# A nanobody against the peptidoglycan-binding protein of Actinomadura syzygii

This nanobody covers a surface of the Actinomadura syzygii peptidoglycan-binding protein where helix ends run into loops, mixing small, nonpolar and polar residues. All structures and binding outcomes here are computed predictions, not measurements.

Target sequence: MPWATPTLLKGSTGPRVKWLQDALVGLGYELDVAGAFGRDTKKGVLAFQKGHRDENGNKLAADGEYGHHSARALFIAHGGAPQHAI

Starting nanobody: QVQLQESGGGLVQAGESLRLSCAASGGISSIKTMGWFRQAPGKEREFVASIYWNIGSTYAMDFVKGRFTISRDNSKNTLYLQMNSLKPEDTAVYYCAAAKAPGLYFEPEDVDYWGQGTQVTVSS

Numbering is sequential along each chain, with no antibody scheme. The baseline is the best design so far.

## CDR2, CDR3 and the patch around target Leu27

Problem: Is the I55T/S57N/P102L variant predicted to be a stronger binder?

Solution: No, it is predicted to be much weaker. In the starting binder, Ile55 touches target Leu27 and His78, Ser57 hydrogen-bonds to the target Ala77 backbone, and Pro102 rests on target Leu27, Gly28 and Tyr29. The variant has no reliable pose, so the fate of these contacts is unknown.

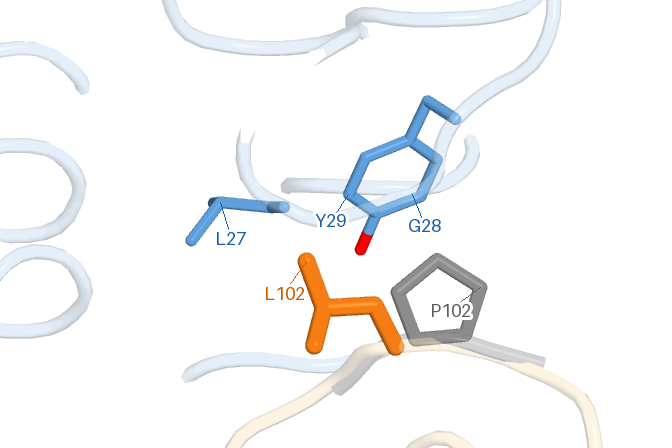
P102L overlaid on the baseline pose, with the old side chain gray, the new one orange, and target Leu27, Gly28 and Tyr29 blue. These views use one predicted model apiece and draw its polar contacts as dashes; some don't hold up in repeat predictions, and the text doesn't count them.

Problem: Relative to the baseline, would I55A/P102V/G103W be expected to raise or lower binding?

Solution: Lower it, most likely by a lot. Binder Gly103 only grazes target Tyr29, Gly51 and His52. Tryptophan may crowd that spot while Ala55 offers less nonpolar surface, but no dependable pose confirms this.

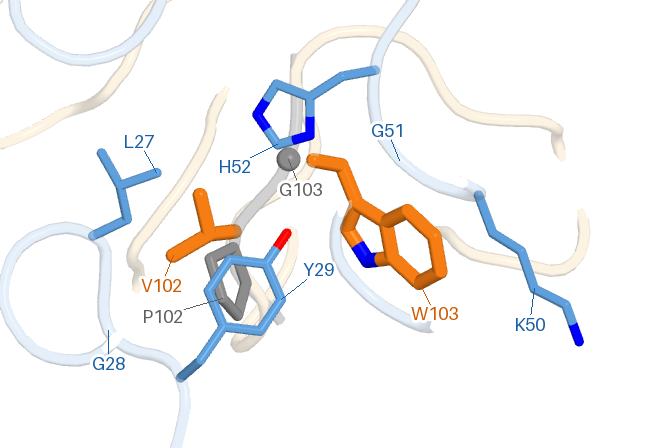
P102V/G103W on the baseline pose, near target Leu27, Tyr29, Gly51 and His52.

Problem: Would Y52D/Y59F/P102L tighten or loosen the modelled grip?

Solution: Loosen it sharply, leaving the placement uncertain. Binder Tyr52 lies against target Leu27 and Ala77 and hydrogen-bonds to target His52, while binder Tyr59 meets target Arg53. A short, charged aspartate plausibly suits the nonpolar neighbours of position 52 poorly.

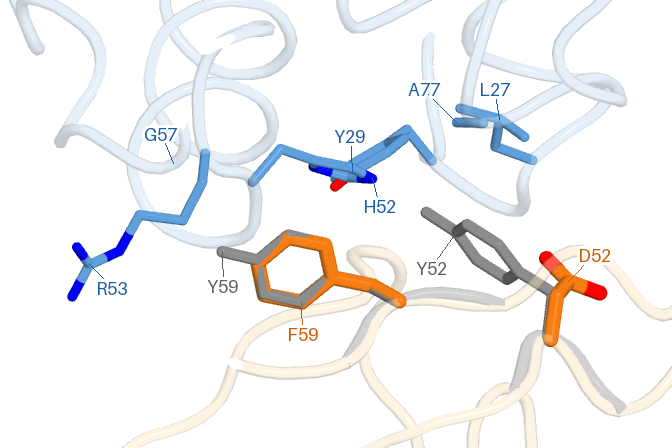
Y52D/Y59F on the baseline pose, near target Leu27, His52, Arg53 and Ala77.

Problem: Would K32S/Y52D/P102V/L104T be predicted to mature affinity?

Solution: No, predicted affinity erodes badly. Binder Lys32 touches target Gly28, and binder Leu104 contacts target His52 and Ala77 while bonding backbone to backbone with target Gly51. Altering four contact residues may remove too much packing, and no clear pose emerges.

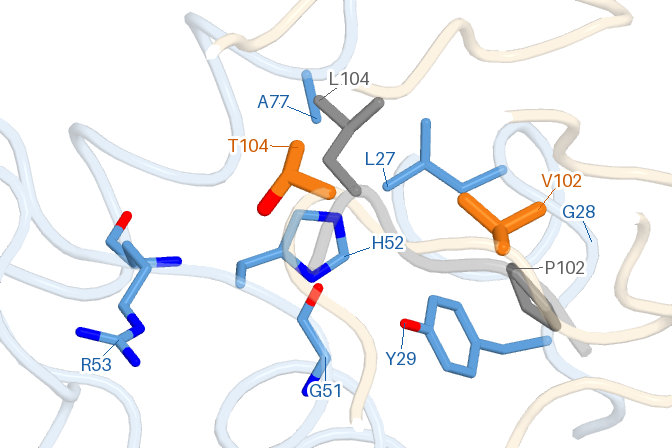
P102V/L104T on the baseline pose, near target Leu27, Tyr29, His52 and Ala77.

## CDR3 along target Lys50 to Arg53

Problem: Does N54R/A99V/G103R hurt or help predicted binding?

Solution: It helps, and this variant becomes the baseline. Where glycine made scant contact, binder Arg103 hydrogen-bonds to the target Lys50 backbone and lies against target Gly51. Arginine's long side chain suits reaching a backbone carbonyl. That may explain the gain, although binder positions 54 and 99, without steady target contact before or after, could contribute indirectly.

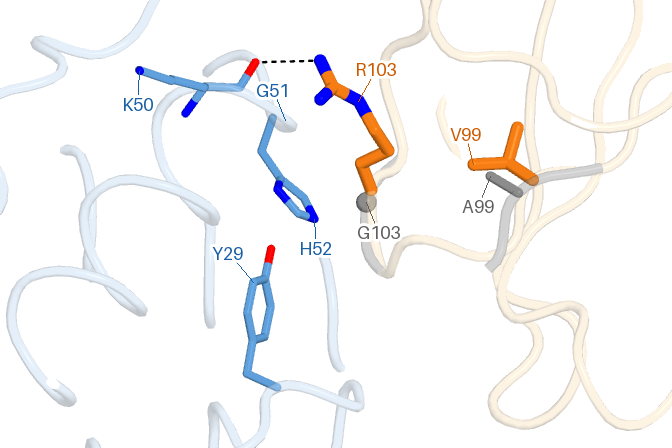
A99V/G103R with target Tyr29, Lys50, Gly51 and His52.

Problem: Would Y52I/P102N/R103N/L104N be expected to disrupt binding?

Solution: Yes, predicted binding is severely disrupted. In the new baseline, binder Pro102 also makes a backbone hydrogen bond to target Tyr29. Three asparagines surrender proline's rigidity, arginine's reach and leucine's nonpolar surface, which, with the missing tyrosine ring, may explain why no pose is convincing.

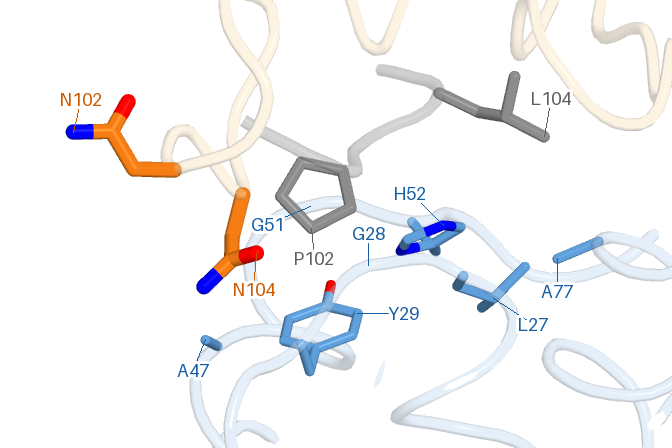
P102N/L104N on the baseline pose, near target Tyr29, Gly51, His52 and Ala77.

Problem: Is Y52P/S57A/L104D a stronger binder in the predictions?

Solution: No, it is predicted to be far weaker, with an uncertain pose. The binder loses the hydroxyls available to bond with target His52 and the Ala77 backbone. Its Asp104 also puts charge where leucine met target Ala77, probably a poor exchange.

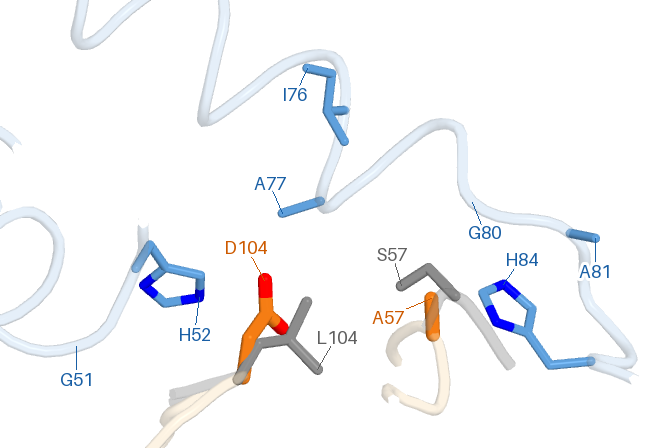
S57A/L104D with target Gly51, His52, Ile76 and Ala77.

Problem: Should R54K/V99A/R103I raise or lower predicted binding relative to the baseline?

Solution: Lower it, most likely steeply. Isoleucine's side chain cannot replace the bond from binder Arg103 to the target Lys50 backbone. That is only a partial explanation, since the starting design docks without that bond and this variant finds no trustworthy pose.

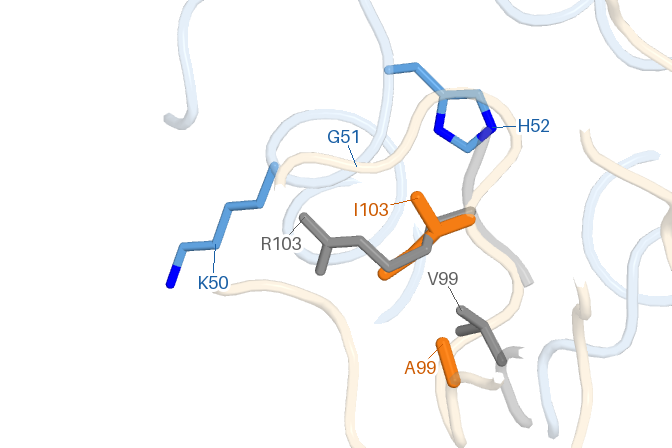
V99A/R103I with target Lys50, Gly51 and His52.

Problem: Would S57N/R103G/L104Q/Y105F tighten or loosen the predicted hold?

Solution: Loosen it greatly. Binder Gln104 and Phe105 keep their backbone bonds to target Gly51, and binder Asn57 still bonds to target Ala77. However, positions 57 and 104 stop packing against that alanine, and the bond to target Lys50 disappears. Binder Ile55 and Tyr59 also leave target His78 and Arg53, respectively. Backbone pairing alone seems insufficient.

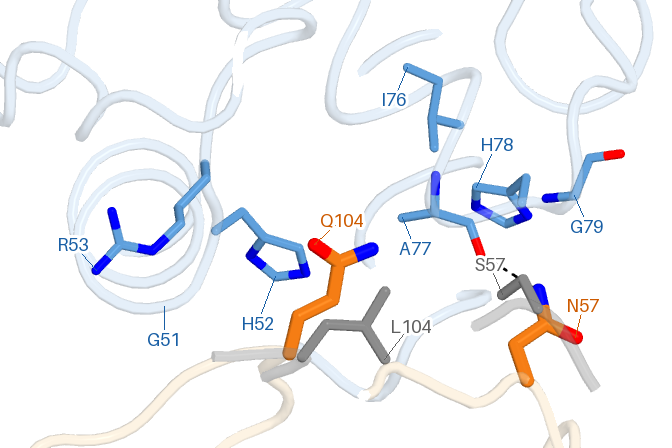
S57N/L104Q with target Gly51, His52, Ala77 and His78.

## The loops facing target Tyr29 and Ala77

Problem: Would S57T/P102H/R103S count as affinity-maturing in the predictions?

Solution: No, computed affinity falls heavily. Binder Ser103 is probably too short to reach the target Lys50 backbone, and histidine may fit target Gly28 and Tyr29 less neatly than proline. The pose is too uncertain to tell.

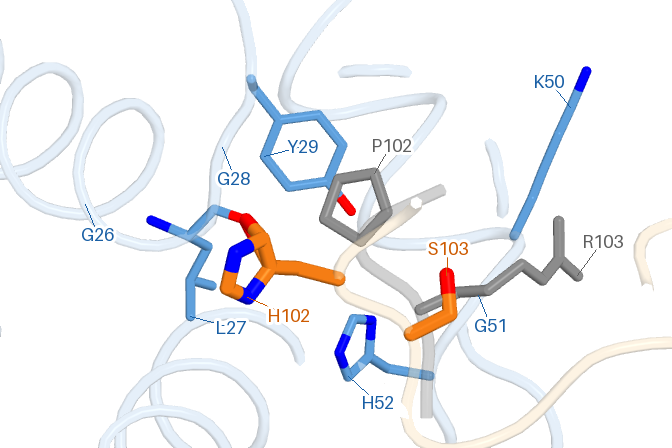
P102H/R103S with target Gly28, Tyr29, Lys50 and Gly51.

Problem: Does Y52V/Y59F/P102Y/Y105F hurt or help modelled binding?

Solution: It hurts badly, and the docking is unresolved. Both phenylalanines retain rings that could meet target Arg53, so suspicion falls more on binder Val52, which cannot replace tyrosine's bond to target His52, and on bulky binder Tyr102.

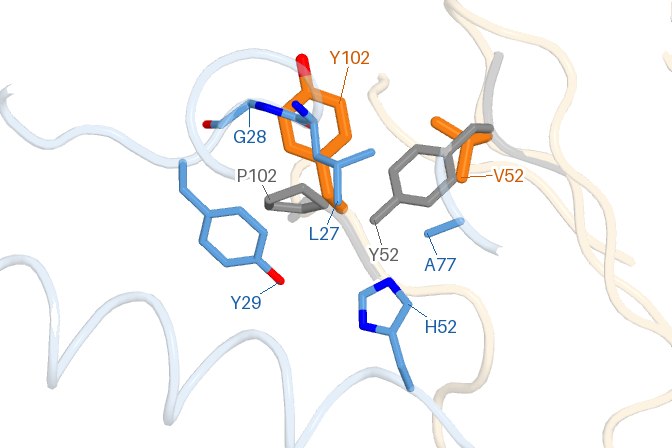
Y52V/P102Y on the baseline pose, near target Leu27, Tyr29, His52 and Ala77.

Problem: Would K32L/S57I/Y59W/L104N disrupt predicted binding?

Solution: Yes, severely. Binder Ile57 trades serine's bond to target Ala77 for contact with target Gly79, and binder Trp59 leaves target Arg53 to brush Asp54. Binder Asn104 gains a bond to the target Arg53 backbone but loses Ala77. The binder's Arg103 bond, Ile55 contact with target His78 and faint contacts at position 32 also go, apparently outweighing the gains.

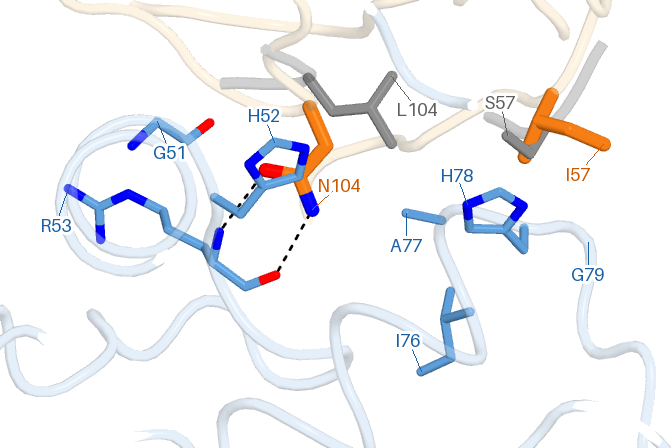
S57I/L104N with target His52, Arg53, Ala77 and Gly79.

Problem: Is the S57N/P102S/L104P/Y105T variant expected to bind more strongly?

Solution: No, it is expected to bind far more weakly and has no reliable placement. Binder Leu104 and Tyr105 both pair with the target Gly51 backbone. Proline lacks an amide hydrogen and restricts backbone shape, so it could spoil that pairing.

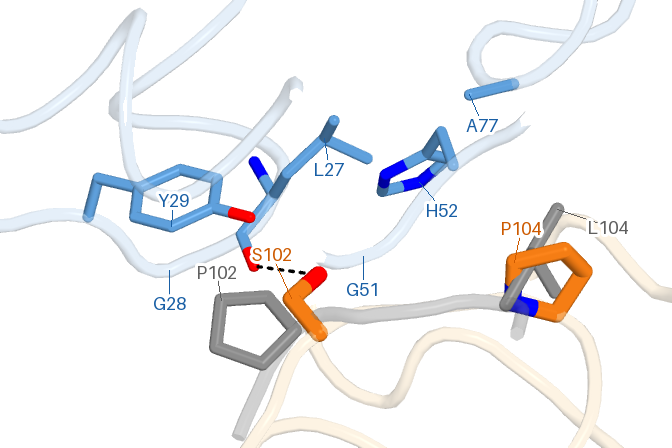
P102S/L104P with target Gly28, Tyr29, Gly51 and His52.

Problem: Compared with the baseline, would Y52M/I55T/Y59L/P102L raise or lower computed binding?

Solution: Lower it, most likely by a wide margin. Binder Tyr52 and Ile55 both cover target Leu27. Removing one's ring and making the other polar may weaken that cover, though no settled pose shows it.

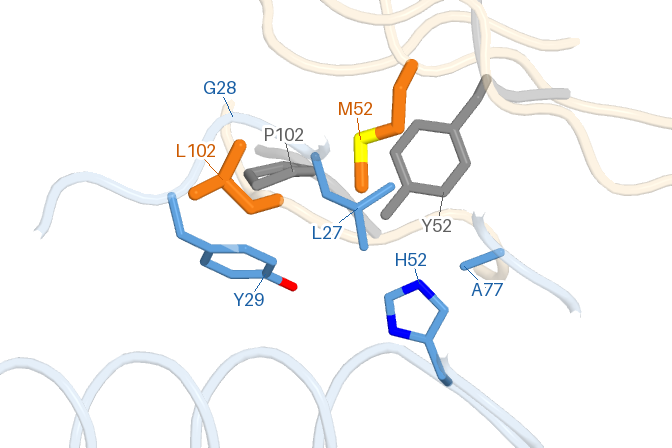
Y52M/P102L with target Leu27, Tyr29, His52 and Ala77.

## Binder position 59 and target Arg53

Problem: Would R54Q/Y59F/P102L tighten or loosen the modelled grip?

Solution: Loosen it greatly. Local contacts explain little: binder Gln54 stays off the target, Phe59 still meets target Arg53, and binder Leu102 keeps proline's contacts while adding target Leu27. Elsewhere, binder Tyr52 loses target Leu27 and binder Ile55 loses target His78, although binder Ser57 gains a bond to the target Gly79 backbone. The larger leucine may displace CDR2.

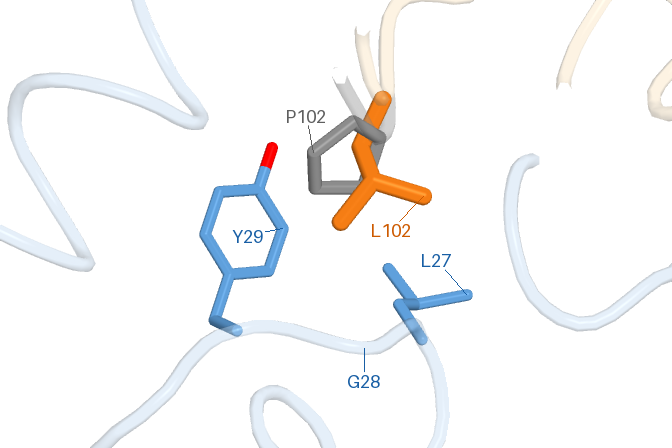
P102L with target Leu27, Gly28 and Tyr29.

Problem: Would S30R/K32L/T58S/Y59S be predicted to mature affinity?

Solution: Yes, predicted affinity improves, and this variant becomes the baseline. Binder Ser59 gives up tyrosine's contact with target Arg53, binder Leu32 skims target Leu27 and Gly28 as lysine did, and binder positions 30 and 58 still make no lasting contact. Binder Tyr105 gains packing against target His52, while binder Leu104 loses target Ala77. These shifts do not clearly explain the improvement.

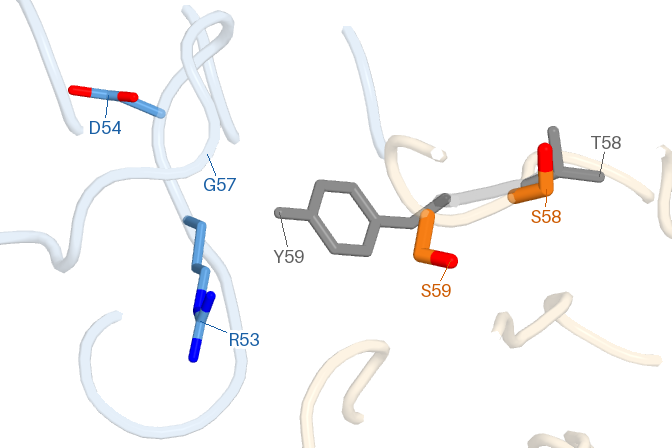
T58S/Y59S with target Arg53, Asp54 and Gly57.

## The whole interface

The best design carries S30R/K32L/N54R/T58S/Y59S/A99V/G103R. It is predicted to bind far better than the start, with a confidently modelled interface.

Final nanobody: QVQLQESGGGLVQAGESLRLSCAASGGISRILTMGWFRQAPGKEREFVASIYWRIGSSSAMDFVKGRFTISRDNSKNTLYLQMNSLKPEDTAVYYCAAVKAPRLYFEPEDVDYWGQGTQVTVSS

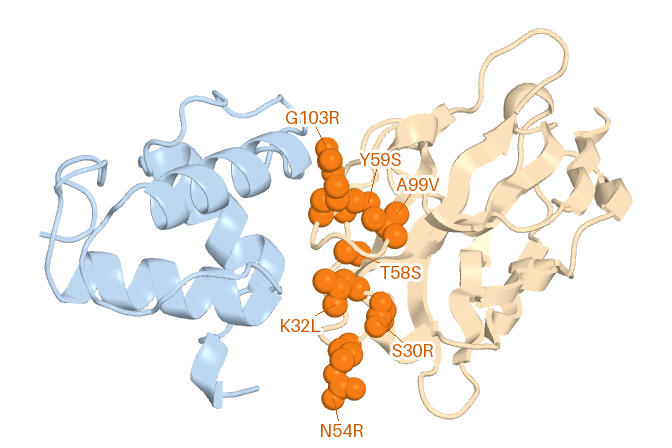
The final complex, with the target pale blue, the binder pale orange and side chains differing from the start as orange spheres.

The predictions favor a CDR3 with compact Pro102 against target Leu27 to Tyr29 and a long hydrogen-bond donor, Arg103, reaching the target Lys50 backbone. The binder's nonpolar Leu104 and aromatic Tyr105 pair with the target Gly51 backbone and cover target His52.

In CDR2, they favor a ring and hydroxyl at Tyr52 for target Leu27 and His52, nonpolar Ile55 against target His78, and a small donor, Ser57, for the target Ala77 backbone. The binder's Lys32 and Tyr59 are replaceable.

The predictions disfavor replacing binder Tyr52 or Pro102, shortening Ile55 or Arg103, and putting polar residues or proline at 104. Because every substitution comes with others, these preferences remain inferences from combinations.